The target is R-spondin-2: MQFRLFSFALIILNCMDYSHCQGNRWRRSKRASYVSNPICKGCLSCSKDNGCSRCQQKLFFFLRREGMRQYGECLHSCPSGYYGHRAPDMNRCARCRIENCDSCFSKDFCTKCKVGFYLHRGRCFDECPDGFAPLEETMECVEGCEVGHWSEWGTCSRNNRTCGFKWGLETRTRQIVKKPVKDTILCPTIAESRRCKMTMRHCPGGKRTPKAKEKRNKKKKRKLIERAQEQHSVFLATDRANQ

The starting binder is a nanobody, numbered sequentially along its chain: QVQLVESGGGLVQAGGSLRLSCAASGNILSLYIMGWYRQTPGSQRELVATIAYYRGEPAGNTNYVDSVKGRFTISGDNAKNTVYLQMSSLKPEDTAVYYCNLEQYSFRTGKYYDYWGQGTQVTVSS

Computed backbone of the complex, before any changes:
Amino acid sequence: MQFRLFSFALIILNCMDYSHCQGNRWRRSKRASYVSNPICKGCLSCSKDNGCSRCQQKLFFFLRREGMRQYGECLHSCPSGYYGHRAPDMNRCARCRIENCDSCFSKDFCTKCKVGFYLHRGRCFDECPDGFAPLEETMECVEGCEVGHWSEWGTCSRNNRTCGFKWGLETRTRQIVKKPVKDTILCPTIAESRRCKMTMRHCPGGKRTPKAKEKRNKKKKRKLIERAQEQHSVFLATDRANQ
Amino acid sequence: QVQLVESGGGLVQAGGSLRLSCAASGNILSLYIMGWYRQTPGSQRELVATIAYYRGEPAGNTNYVDSVKGRFTISGDNAKNTVYLQMSSLKPEDTAVYYCNLEQYSFRTGKYYDYWGQGTQVTVSS
């Protein structure tokens, strides 16, 4: 009686033709399909309908959603926007939820920020913290130039003199306390000048402004003599070294 | 290359305590997670506890599997690149080979590097 064989063949044909007979009822077919399916790579458990459900050691489970369907897969590294989360039941890709972060190492540590943000100690900032400067090449905050407190204002002077003028400039400076990690990082201003009123309008020695021109000419002459003497000394030193 | 050396395993009676240590040596980068896993024959390794570091400082929360919370404590020594697992109120179910793991990230290459110790046996007798 072929009635039973025909009914069995019809059931098999219906499963092959329609998704209702999916692998839940055909465990052997499910296993064969799972071995050949690329989405089952790295799985300990896989199905045609759901992809991976458990991953090999060291792989991360990632649940991919496409409309009303979802599939598991096992990855060596998580996709952009996710990080590898190690958990007691299995390792999985977890969404990176750090603000302004493109890539995470963990729930609490960003490794790459979105464009316009700079990485500092696992967080992303649009401006680097005090003492740090943005490095555009890496999108990171790096140690910047740190300066100390300003000195007191120096003596009011003009033309290297502390007398003979009504107005001069006074200058204050500050030290670099911490050098920047790169030479391309600019330091804040380390010298500042402002106008000041000189306390001595007339220099000791009684000379007036018209005669200061004569002093200036003597100073220039002395500088020319000093340079000539300095050049002569260098020449003599060089000649001896060549010997 | 990183090498991990576990120590402190052994035989202990139920209710007892052990302290496992894992010393990391070699090229340790600034950002890494160290953890303890355990494995019984015929099973996959299961995570027990993790701790993360950045430049020698903790970088996030410690994590534990539920079955060891309140009994096990993971900690580290910043200066020695060493992590410890203090195991208290031990149960026969804690019997396993315990493995140290280090996963580190290179900001220079953008790659992750994963290292395992050889394991240390913990046996808890009833």

All structures here are computed, and each outcome reflects a predicted interface score, not a measured affinity.

## Mutant 1: A52I/Y105L

With A52I/Y105L, predicted affinity is lower than for the parent, the starting nanobody. In the parent, A52 in CDR2 has no stable target contact, while Y105 in CDR3 rests against target F105 and T111. The mutant cannot be placed reliably. Losing the aromatic ring may matter, but the two mutations are not separated.

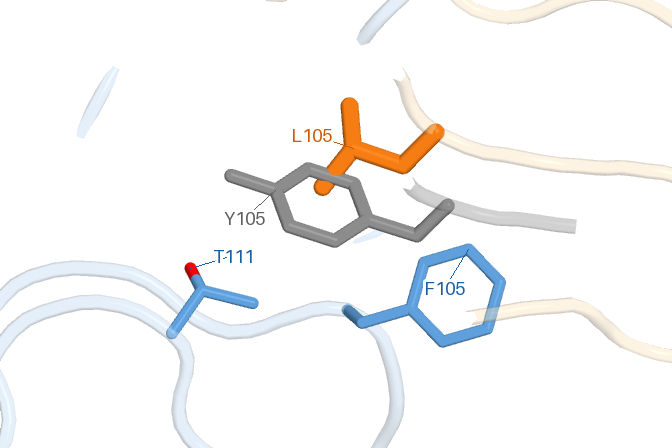
Y105L beside target F105 and T111, with the old side chain gray, the new one orange and target residues blue. Throughout, dashed lines are the polar contacts of just the one model drawn; the description keeps to bonds found in a majority of the models.

## Mutant 2: L31F/Y105F

L31F/Y105F is predicted to bind more weakly. The parent's L31, in CDR1, lies against target F105 and F109. Phenylalanine adds bulk there, while at binder position 105 it removes only a hydroxyl. Crowding at 31 is plausible, though no dependable model of the complex confirms it.

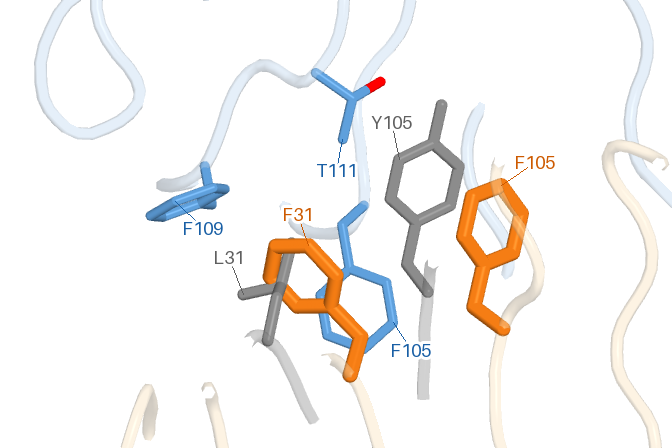
L31F/Y105F with target F105, F109 and T111.

## Mutant 3: L31H/Y54T

L31H/Y54T is inferior by the score. Histidine brings polarity to the nonpolar contact at 31, and threonine removes the CDR2 ring that meets target F109 and R121. The binding geometry becomes uncertain, and either mutation could be responsible.

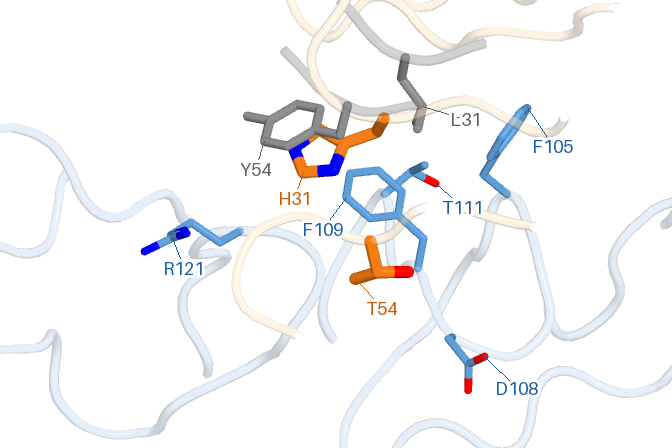
L31H/Y54T near target F105, D108, F109, T111 and R121.

## Mutant 4: F107M

F107M is predicted to be damaging. The parent's F107, in CDR3, sits against target T111 and L119, and the mutant has no clear docking position. Methionine is also hydrophobic, which suggests that the flat, rigid shape of the ring matters here.

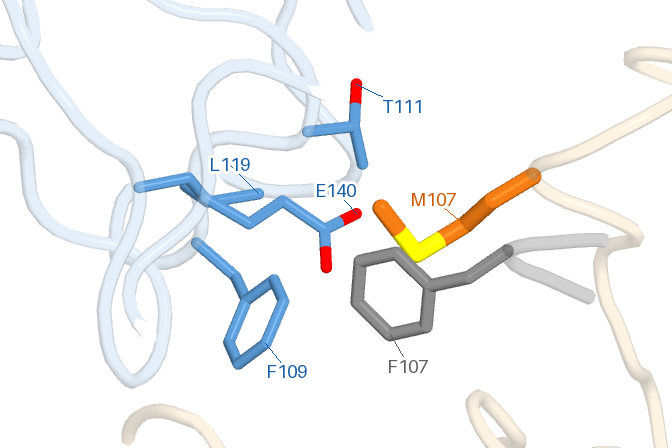
F107M among target F109, T111, L119 and E140.

## Mutant 5: Q104E

Predicted affinity drops with Q104E, which adds a negative charge to CDR3, and the mutant's placement is unresolved. The parent's Q104 makes no consistent contact with the target, so the contacts do not explain this result.

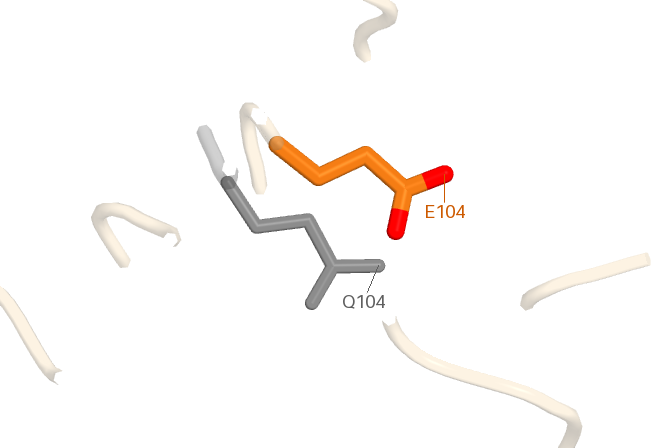
Q104E, with no target residue close enough to draw.

## Mutant 6: Y32V/Y54R

For Y32V/Y54R, the prediction is weaker binding. The parent's Y32, in CDR1, only grazes target F105, whereas Y54 leans on target F109 and R121. Arginine at 54 could repel R121, but with two rings removed and no trustworthy pose, that remains a guess.

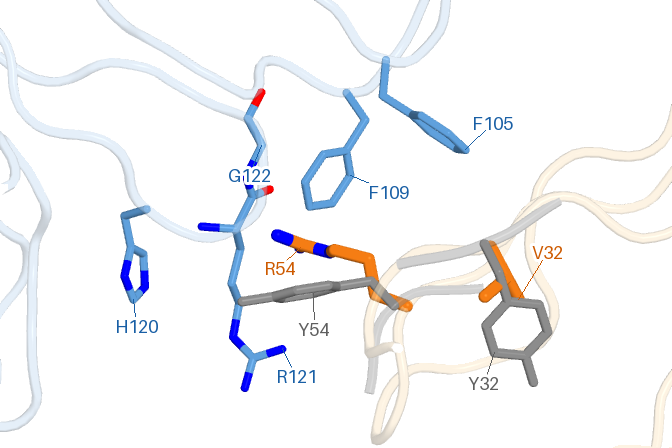
Y32V/Y54R laid onto the parent's pose, with target F105, F109, H120, R121 and G122.

## Mutant 7: Y32V/Y54E

Y32V/Y54E is also inferior by the score. Glutamate could in principle pair with target R121, yet no convincing complex emerges. Both charges at 54 fare poorly, pointing toward the loss of the tyrosine, although the shared Y32V could account for both results.

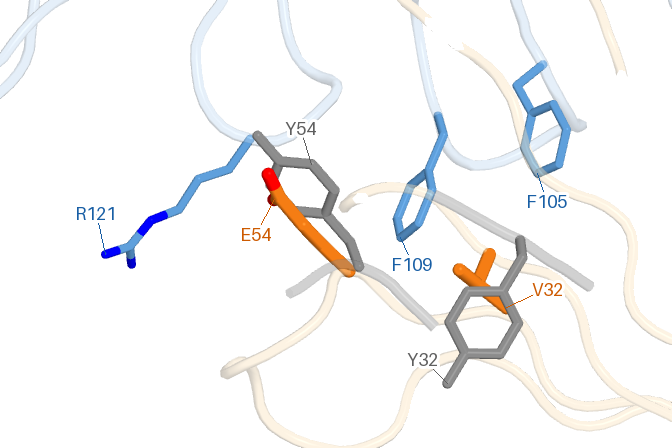
Y32V/Y54E with target F105, F109 and R121.

## Mutant 8: L31V

L31V is predicted to bind more weakly, and its orientation on the target is uncertain. Valine is nonpolar but shorter and branched nearer the backbone, so it may not reach both target F105 and F109 as leucine does.

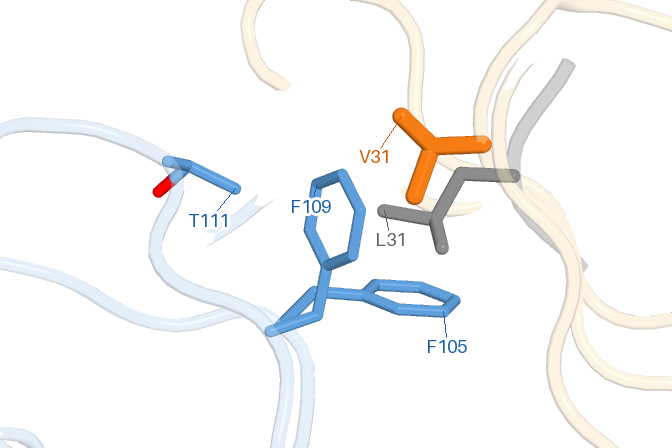
L31V next to target F105, F109 and T111.

## Mutant 9: Y105Q/F107M

Y105Q/F107M has lower predicted affinity. It removes two CDR3 rings that together cover target F105, T111 and L119, leaving no reliable binding mode. F107M is already unfavorable alone, so this says little about glutamine at 105.

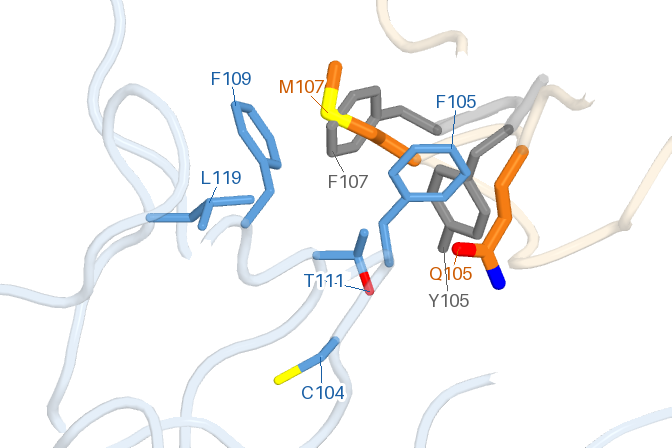
Y105Q/F107M laid onto the parent's pose, with target C104, F105, F109, T111 and L119.

## Mutant 10: A59S

A59S is predicted to be tolerated, scoring about level with the parent. Serine at this CDR2 position touches target F109 just as alanine does. There seems to be room for a hydroxyl but no benefit from it, and the parent keeps A59.

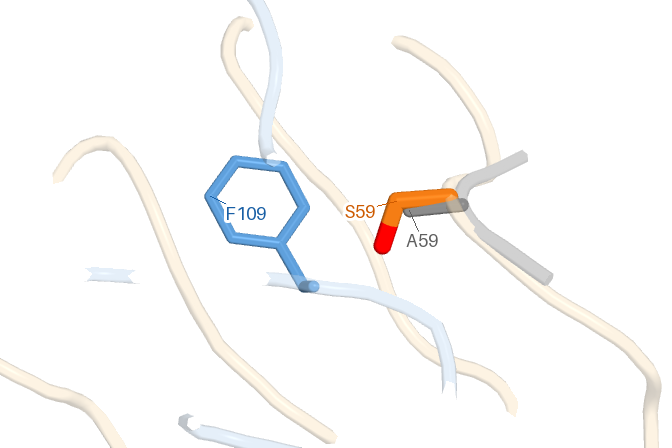
A59S against target F109.

## Mutant 11: N101F/Y105V

The N101F/Y105V pair is predicted to be damaging. The parent's N101, in CDR3, has no regular target partner, while valine at 105 offers target F105 and T111 much less surface than tyrosine. That loss is a possible cause, but the complex is poorly defined and N101F may contribute.

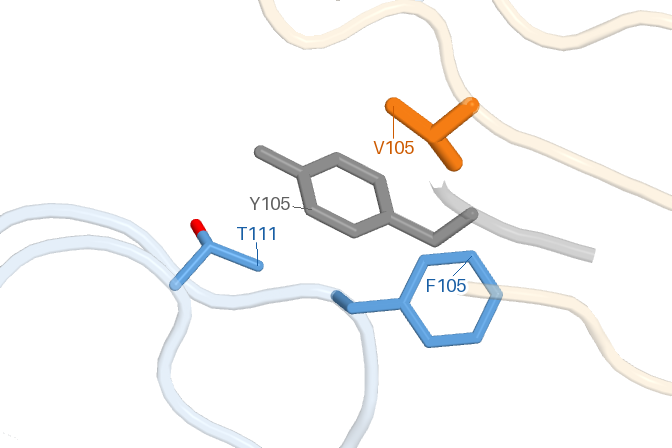
Y105V beside target F105 and T111.

## Mutant 12: L31D

L31D lowers predicted affinity and yields no credible pose. A carboxylate is costly to bury against target F105 and F109. Taken with the valine result, this suggests that position 31 needs both leucine's shape and its nonpolar character.

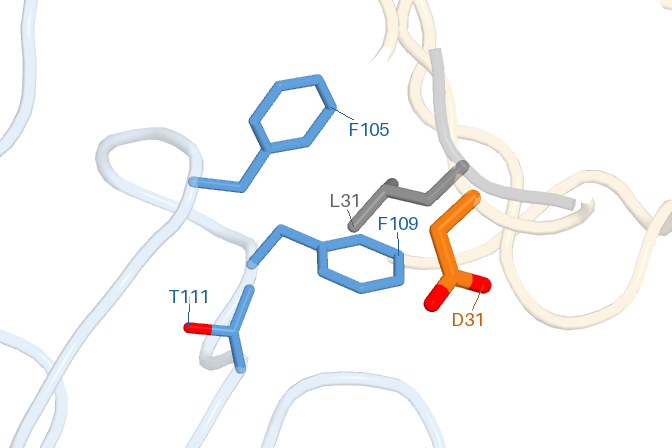
L31D near target F105, F109 and T111.

## Mutant 13: Y54E

Y54E alone is predicted to bind more weakly, with no settled position on the target. The substitution therefore hurts even without Y32V. Tyrosine's broad contact with target F109 and R121 is apparently worth more than a possible salt bridge.

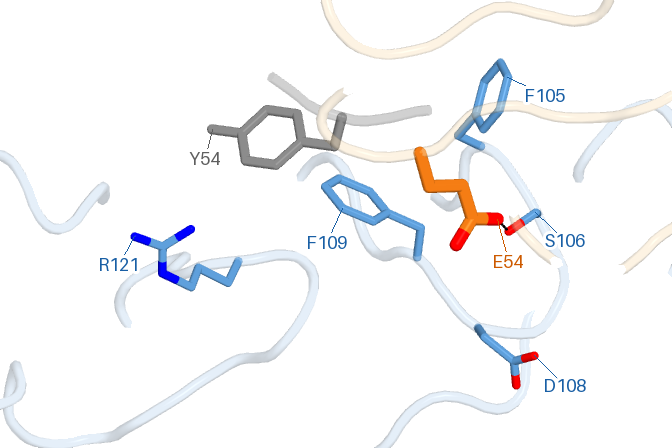
Y54E with target F105, S106, D108, F109 and R121.

## Mutant 14: A52L/E103D

With A52L/E103D, predicted affinity is much higher. Where A52 had no stable contact, L52 reaches target F105 and F109. In CDR3, D103 keeps the salt bridge that E103 made with target R86, using a shorter side chain.

The added hydrophobic contact is an appealing explanation, but neither mutation is tested alone. Isoleucine at 52 fared poorly in mutant 1, which could reflect its different branching or the accompanying Y105L. A52L/E103D becomes the parent.

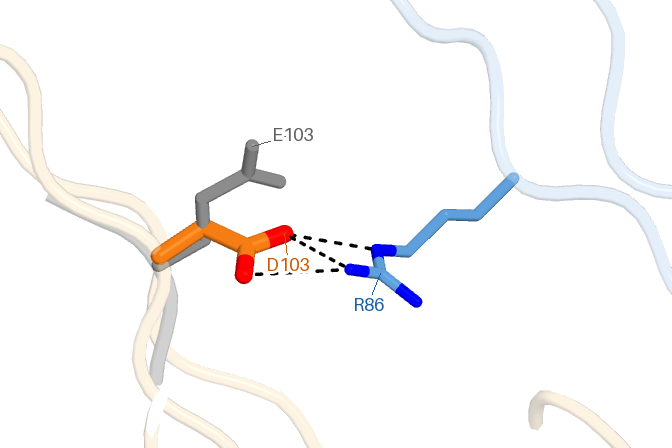
E103D beside target R86.

## Mutant 15: Y112R

Y112R is superior to the new parent by the score. In CDR3, Y112 contacts target F105 and hydrogen-bonds to the backbone of target C104. R112 keeps the F105 contact and bonds to the backbone of target G84 instead.

There are apparent costs: R112 sits near the like charge of target R86, and binder D114 loses its salt bridge to that residue. The new hydrogen bond may outweigh them, though the contacts leave the balance unclear. Y112R is carried forward.

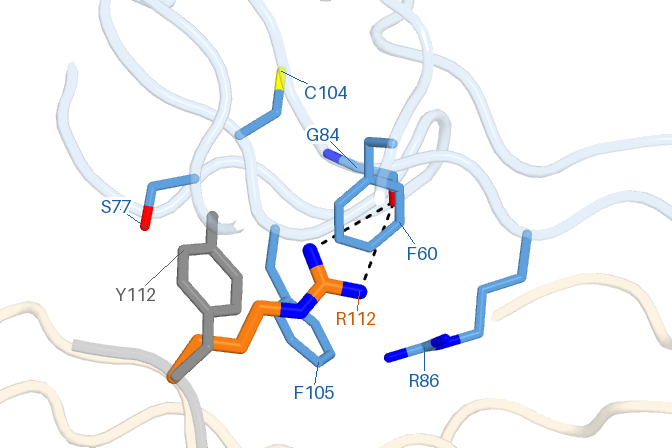
Y112R among target F60, S77, G84, R86, C104 and F105.

## Mutant 16: Y105F

Y105F leaves predicted affinity essentially unchanged. The binder's phenylalanine keeps the contacts with target F105 and T111, suggesting that the hydroxyl is dispensable. The salt bridge from binder D114 to target R86 returns without a clear gain, and the parent keeps Y105. This tolerance casts suspicion on L31F in mutant 2, although the background differs.

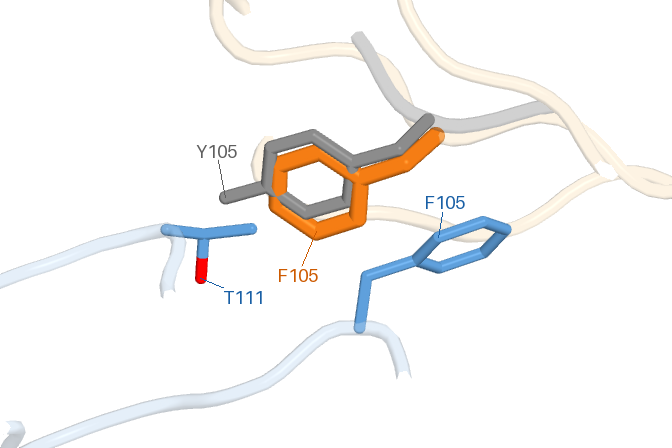
Y105F against target F105 and T111.

## What the predictions favor

The best design is A52L/E103D/Y112R: QVQLVESGGGLVQAGGSLRLSCAASGNILSLYIMGWYRQTPGSQRELVATILYYRGEPAGNTNYVDSVKGRFTISGDNAKNTVYLQMSSLKPEDTAVYYCNLDQYSFRTGKRYDYWGQGTQVTVSS

It is far superior to the start by the score, with a moderately confident predicted interface.

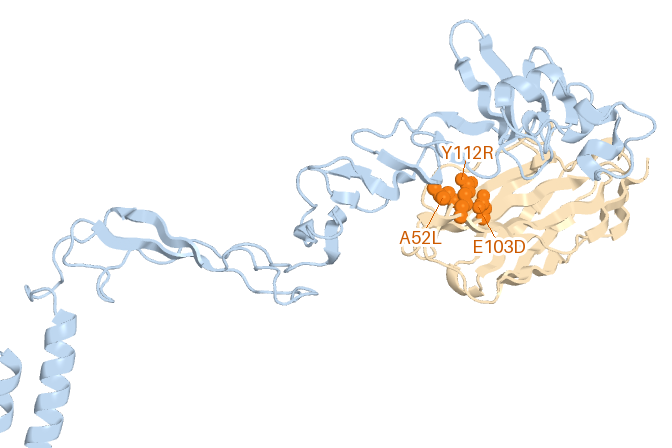
The final complex, with the target pale blue, the binder pale orange and side chains differing from the start as orange spheres.

The predictions favor close nonpolar coverage of target F105 and F109, supplied by binder L31, I33, L52, Y54, A59 and Y105. They prefer leucine at 31, tyrosine at 54 and aromatic rings at 105 and 107, both beside target T111. Small alanine or serine suits 59.

At target R86, the favored design pairs an acid at binder 103 with a nearby arginine at 112, which reaches the target's G84 backbone. The framework extends the modelled interface: binder Q44, R45, L47 and V65 meet target L44, Q57, R86 and P88, and N61 makes a backbone hydrogen bond with target D108. These framework positions were not varied.

The predictions argue against shortening L31, putting a charge at 31 or 54, replacing the rings at 54, 105 or 107 with nonaromatic side chains, and introducing glutamate at 104.